Side-chain replacements in a minibinder against an orphan protein

The surface that the binder covered on its target, an orphan protein, was mostly helical, with aliphatic side chains lying among acidic and polar ones. The 94-residue minibinder faced it with strands and loops. All structures and outcomes below were computed, so they are plausible predictions that no experiment has checked.

Target sequence: MNIQKALAQFITFGSEKDEAIAVIVSAAAAKQPLFTLSTSIMLNVFERCLHNEIALDDLELWANVIEARDDIDCAECEGVIYALSNSEQMGELNHEKLAKLATLLQE

Starting binder: RRRIRKRRFSRKYLRLRVFVIPQNGAEPIIIILIRPRPGAKPTGPFNPRSGNYGAYQAAITLSGVTDEEIDEILDEIEELYDELADEFDEEQDQ

Backbone model:
Amino acid sequence: MNIQKALAQFITFGSEKDEAIAVIVSAAAAKQPLFTLSTSIMLNVFERCLHNEIALDDLELWANVIEARDDIDCAECEGVIYALSNSEQMGELNHEKLAKLATLLQE
Amino acid sequence: RRRIRKRRFSRKYLRLRVFVIPQNGAEPIIIILIRPRPGAKPTGPFNPRSGNYGAYQAAITLSGVTDEEIDEILDEIEELYDELADEFDEEQDQ
């Protein structure tokens, strides 16, 4: 699996996400963006979390990995990524907070 | 079961996140992320302008290790982090 496919699988919570994380942690970030985390992808992930298809702890890992890589363009949702990766300052994540964040993304 | 384990530590200017990711039929992956908190001054490997804020990622294979031995390794990582954070905090306060 190449790095571009690995980023896509990991960021969209695709069927190969477990194989993707091993590729991602072994690869240095590119000097330019390789994947854009759009608001629509974020909202899809949140919807799956709210339906218990994605665990909250997996979402926290997800946000931390995304925040750590410069080859992921998350300009549309930087504030949400910060909130998901900084639970000690923003409060523990739960479904109520996810729903509020999703509403903010749609405004 | 495919549940991740996590540890979170934050000091005044530096934060640590550790995730232990179980792998089906393979050794677990341990991800260690050490990054400056927002507002920290740019210094050395933790300079925000150097990209990912000096985030550190490692994939560690721990063959035959018990959950208790993993906990001991995580405790050692935390101790090393505390030493690093002490040095980083001193640099920030100068």

Each mutant was made from the incumbent, the best design up to that point, and compared with it. Replacements always refer to the binder.

1. I21G was predicted to weaken binding. The isoleucine, on the binder's second strand, had rested against the target's L61, whereas glycine made no lasting contact. The binder's I31 now reached that leucine, but apparently could not make up for the missing hydrophobic side chain. The starting design remained the incumbent.

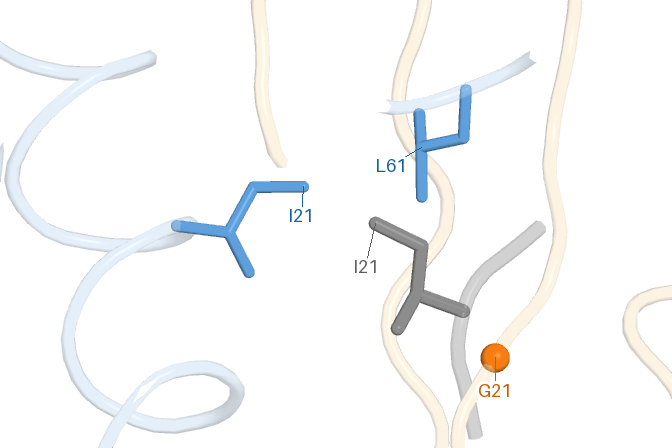
I21G near the target's I21 and L61, with the old side chain in gray, the new in orange and target residues in blue. Throughout, dashed lines are the polar contacts of just the one model drawn; the discussion ignores those that don't recur across predictions.

2. I4H + Q23D + A55V underperformed badly in silico and was dropped. All three positions lay in loops: I4 had leaned on the target's D57 and L61, Q23 had grazed its D18, and A55 had touched its A68. The mutant could not be placed reliably, so there were no new contacts to explain the loss.

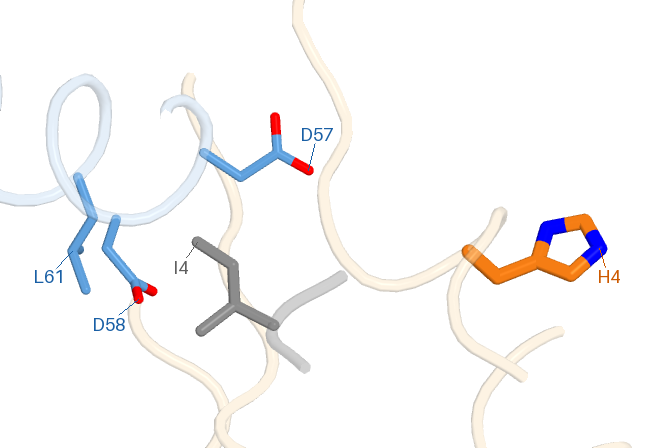
I4H beside the target's D57, D58 and L61, with the mutant laid onto the earlier design's pose.

3. With I4F + F19L + R35L, predicted affinity was much lower. F4 found no stable partner. On the second strand, F19 had spanned the target's E60, L61 and N64, while leucine kept only L61. On the third, L35 lay against the target's N64 and A68 but gave up arginine's hydrogen bond to N64 and salt bridge to E67. The binder also shifted, and no single replacement could be blamed. None was kept.

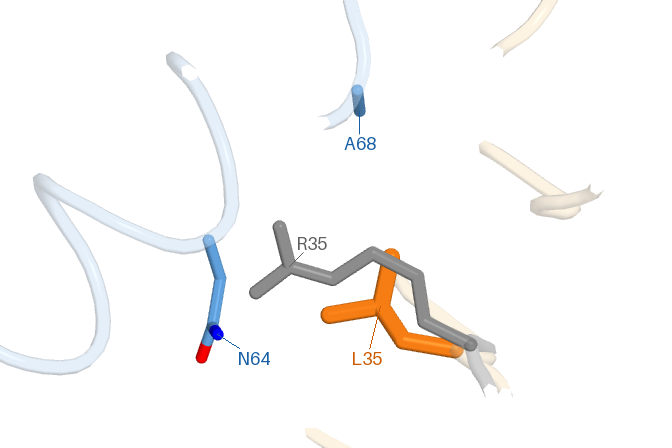
R35L by the target's N64 and A68, with the old binder laid onto the new pose.

4. I29R + L33I + Q57M outperformed the starting design in silico and became the incumbent. On the third strand, R29 traded contact with the target's A22 for a hydrogen bond to the backbone of its D18, while I33 kept the target's N64 and added V65. On the fourth, glutamine had only skimmed the target, whereas M57 settled against its V25, A68 and R69. Fuller hydrophobic packing may have helped, although the three replacements shared the credit.

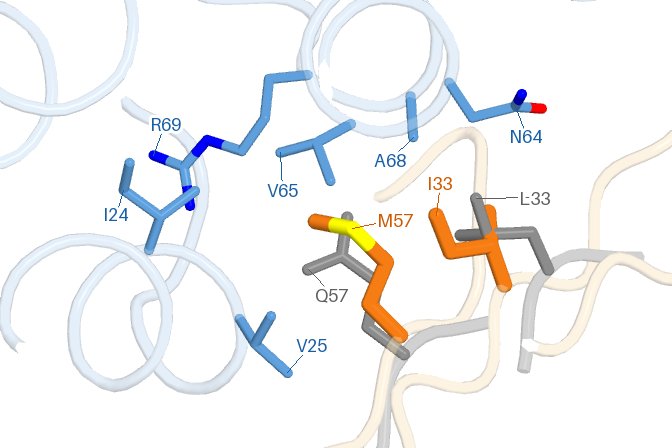
Q57M and L33I among the target's I24, V25, N64, V65, A68 and R69.

5. F19L + I31L + Y53V was far less likely to bind, by the model, and was discarded. It altered the ring over the target's L61, the isoleucine touching the target's I21, V25 and L61, and a loop tyrosine beside the target's A29. No dependable pose emerged, which left the cause open.

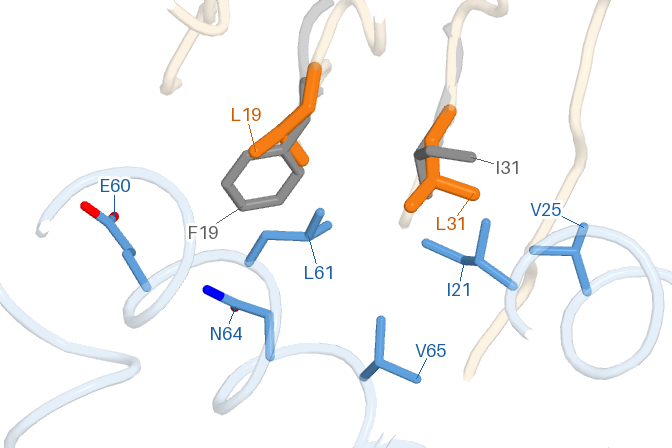
I31L and F19L with the target's I21, V25, E60, L61, N64 and V65.

6. I33S was predicted to bind worse than the incumbent, which stayed. The small, polar serine did not hold isoleucine's contacts with the target's N64 and V65, and the binder's M57 slipped off the target's R69. Position 33 seemed to need nonpolar bulk, perhaps partly to support neighbouring contacts.

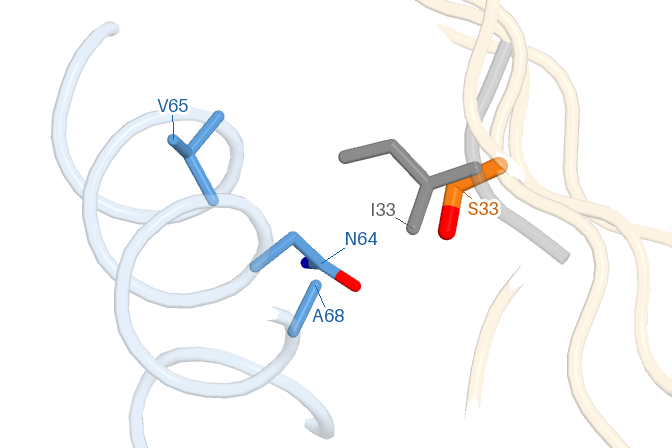
I33S opposite the target's N64, V65 and A68.

7. R15D + F19W + I33V lowered predicted affinity and was set aside. R15, on the second strand, had formed hydrogen bonds to the target's N64 and N86 and a salt bridge to its E67. Aspartate kept none of these and brought negative charge to an acidic region. W19 lost the target's E60, the shorter V33 only brushed its A68, and the binder moved. Any of these could have contributed.

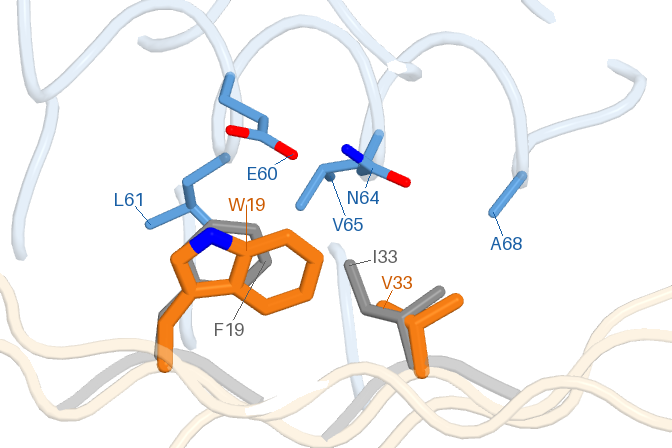
F19W and I33V near the target's E60, L61, N64, V65 and A68.

8. F19L, made alone, was predicted to weaken binding sharply. Leucine again touched the target's L61 but not E60 or N64. Other contacts went too: the binder's I21 left the target's L61, its I31 left the target's I21, and its I4 left the target's D58. Hydrophobicity alone was evidently insufficient, and the broad, flat ring probably helped seat the surrounding side chains. Phenylalanine stayed.

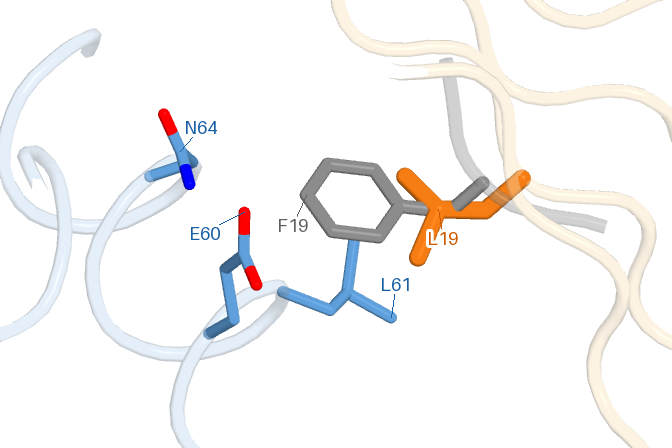
F19L over the target's E60, L61 and N64.

9. For I31W + R37F + A55D, predicted affinity fell steeply. W31 reached the target's I24 and V65 but left its L61. In the loops, F37 lay against the target's Q89, which arginine had scarcely reached, and D55 lost the target's A68. The pose changed, and the binder's R29, I33 and M57 each lost a partner. The bulky indole may have displaced the sheet, though the new aspartate was equally suspect. The incumbent stood.

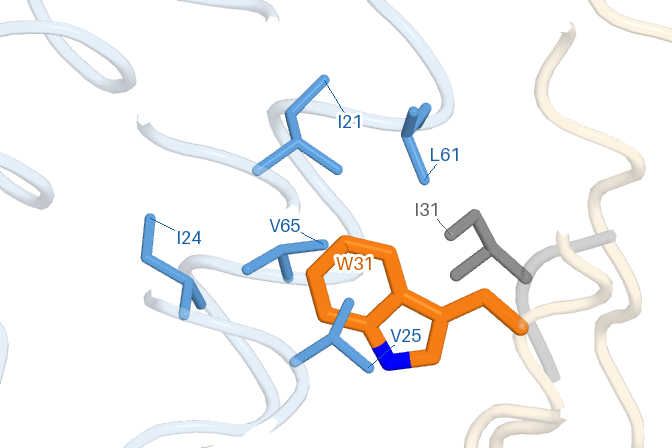
I31W amid the target's I21, I24, V25, L61 and V65.

10. Y53F left predicted affinity about the same and was not adopted. Like tyrosine, the phenylalanine in this loop touched the target's A29, and it also met A28 and R69. The hydroxyl appeared dispensable in this design, and the wider contact brought no clear gain.

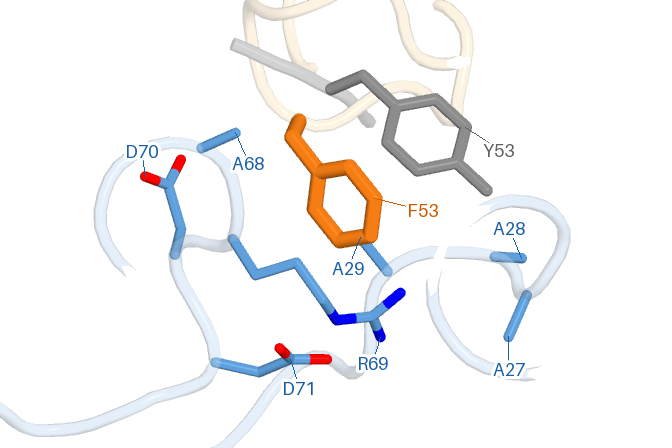
Y53F near the target's A27, A28, A29, A68, R69, D70 and D71.

11. R17H + F19I + M57F underperformed the incumbent by a wide margin in silico and was rejected. On the second strand, H17 exchanged a salt bridge with the target's E88 for hydrogen bonds to its E60 and N64. F57 kept the target's V25 and A68 while swapping R69 for V65. I19 touched only the target's L61, as leucine had, so losing the ring was a plausible cause, though not an isolated one.

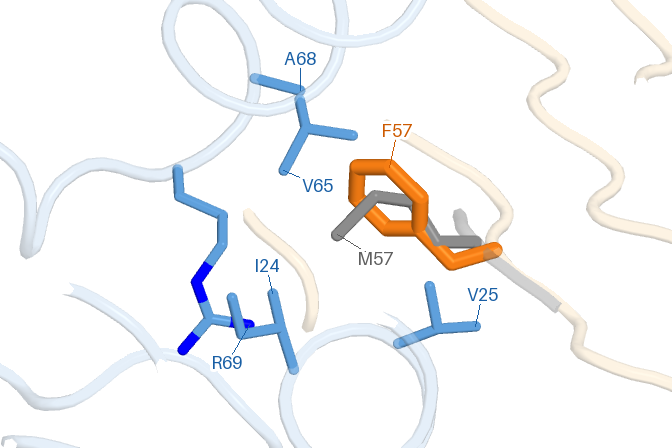
M57F against the target's I24, V25, V65, A68 and R69.

12. By the model, I33E was much less likely to bind, and isoleucine was retained. Glutamate still touched the target's N64 but not V65, and the binder's M57 came away from the target's A68 and R69. The penalty exceeded that of serine, probably because a carboxylate is costly to bury beside nonpolar residues on an already acidic surface.

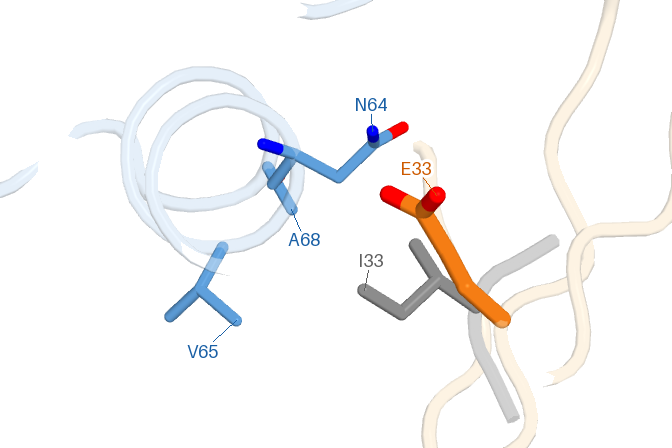
I33E facing the target's N64, V65 and A68.

13. I4Q + R17Q + F19Q was predicted to bind far worse and went no further. Q4 lost the target's D58 and only grazed D57. Q17 gave up the salt bridge to the target's E88, instead touching L61 and hydrogen bonding to N64. Q19 still met the target's L61 and hydrogen bonded to D58. The binder's I31, I33 and A55 all lost nonpolar contacts, for which the new hydrogen bonds seemed a poor exchange.

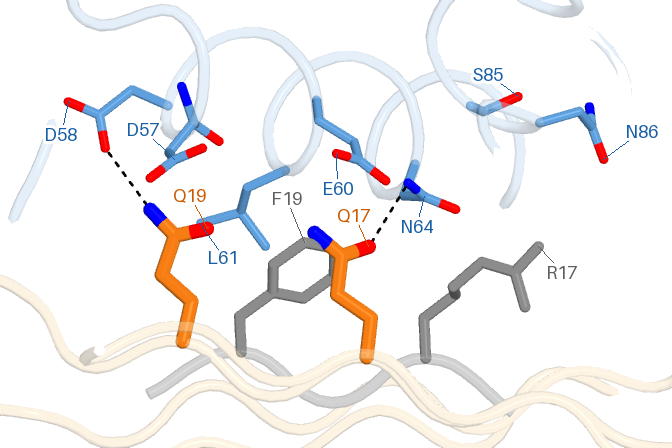
F19Q and R17Q near the target's D57, D58, E60, L61, N64, S85 and N86.

14. A55I underperformed in silico, so alanine stayed. Both side chains touched the target's A68, and the contacts did not explain the difference. One possibility is that a larger, beta-branched residue fitted the loop less comfortably.

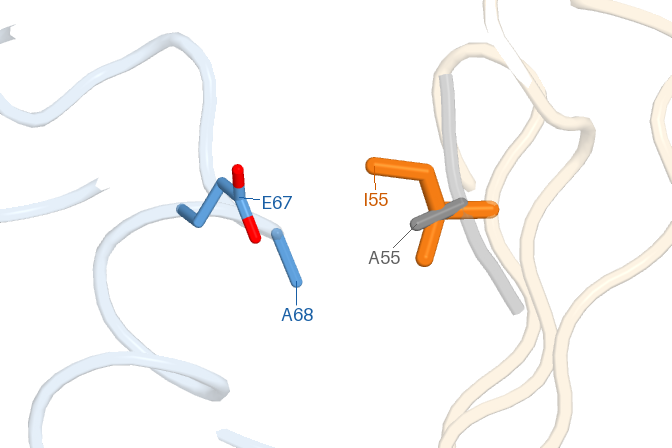
A55I beside the target's E67 and A68.

15. I4R + F19Q + G54Y made binding far less likely, by the model, and was not carried forward. R4 hardly reached the target's D58 despite their opposite charges. Y54 added a loop contact with the target's D70, where glycine had none. Q19 again hydrogen bonded to the target's D58 and touched L61, while the binder's I31 again lost the target's V25. That repetition pointed to position 19 without clearing the other replacements.

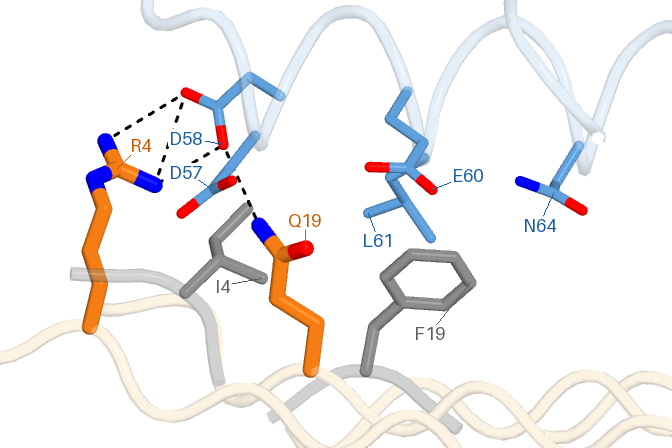
F19Q and I4R by the target's D57, D58, E60, L61 and N64.

16. F19W by itself was predicted to weaken binding, though less severely than F19L. Tryptophan kept the target's L61 and N64 but missed E60. An aromatic face thus seemed to preserve part of the fit, with the larger indole matching the site less well. The incumbent kept its phenylalanine.

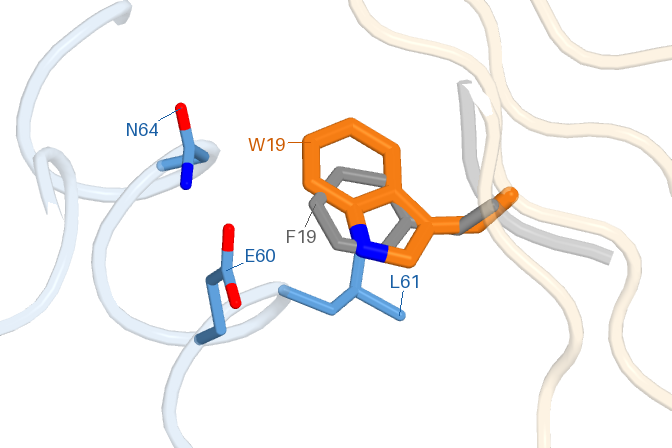
F19W across the target's E60, L61 and N64.

17. A59L raised predicted affinity and gave a new incumbent. On the fourth strand, alanine had touched only the target's V25, whereas leucine reached A22 as well. The longer side chain probably filled spare room over this nonpolar stretch of helix, covering the alanine that the binder's I29 had once touched.

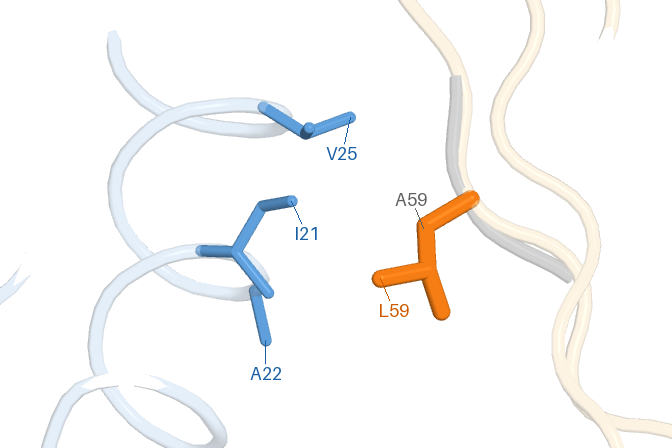
A59L next to the target's I21, A22 and V25.

18. I31L performed about as well as the incumbent in silico and was not kept. Leucine held the target's L61 but lost its I21 and V25. The contacts did not explain this tolerance, although the binder's M57 and L59 may have covered that area adequately. The result suggested that I31L had not been the main problem in mutant 5.

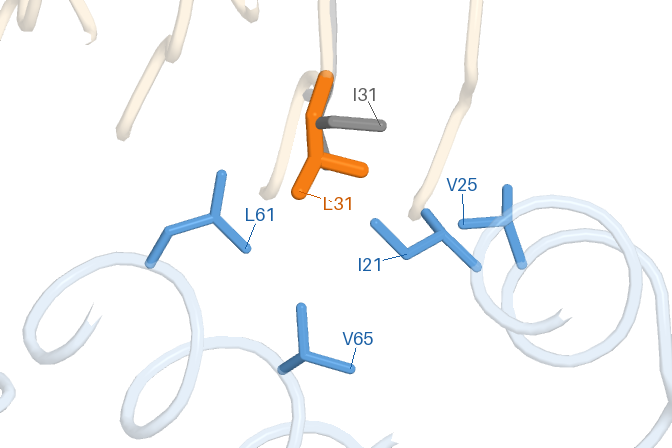
I31L near the target's I21, V25, L61 and V65.

19. E27N was predicted to bind about equally well, and the incumbent remained. Neither side chain at this loop position made lasting contact with the target, which probably explained why removing the charge mattered little. The binder's Y53 picked up the target's R69 without evident benefit.

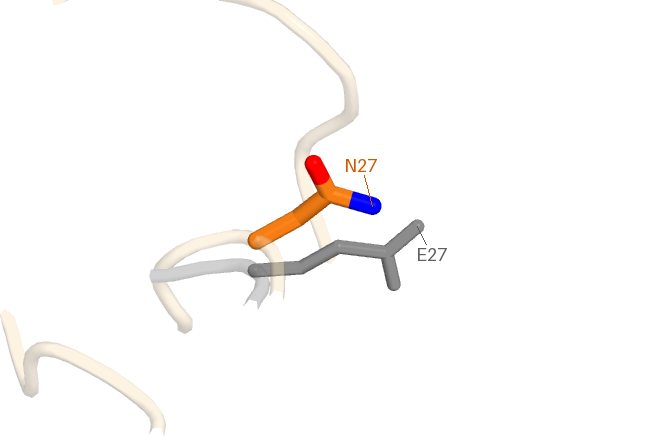
E27N, with no target residue close enough to be drawn.

The best design was mutant 17, carrying I29R + L33I + Q57M + A59L. It was predicted to bind far better than the starting design, and its interface was modelled with confidence.

Final binder: RRRIRKRRFSRKYLRLRVFVIPQNGAEPRIIIIIRPRPGAKPTGPFNPRSGNYGAYMALITLSGVTDEEIDEILDEIEELYDELADEFDEEQDQ

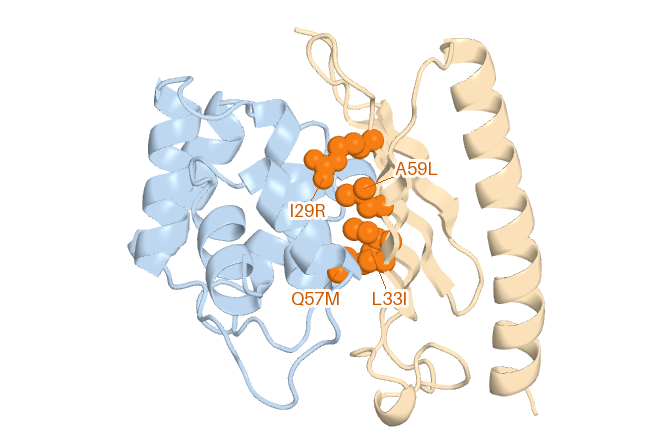
The whole final complex, with the target in pale blue, the binder in pale orange and side chains that differ from the start as orange spheres.

The predictions favored a hydrophobic centre on the binder's strands. Phenylalanine at position 19, spanning the target's E60, L61 and N64, was the clearest requirement. Around it they favored isoleucine at 21 against the target's L61, isoleucine or leucine at 31, isoleucine at 33 against the target's N64 and V65, and leucine at 59 over the target's A22 and V25. In the loops, alanine was preferred to isoleucine at 55, and either tyrosine or phenylalanine served at 53. M57 and R29 belonged to the best design but were never tested singly.

Basic binder residues met the target's acidic rim: R3 and K6 paired with its D57, K6 and R8 with E60, R15 and R35 with E67, and R17 with E88. Their individual worth was not isolated. The predictions argued against replacing F19, removing the side chain at 21, placing a small polar or acidic residue at 33, and putting a bulky branched one at 55.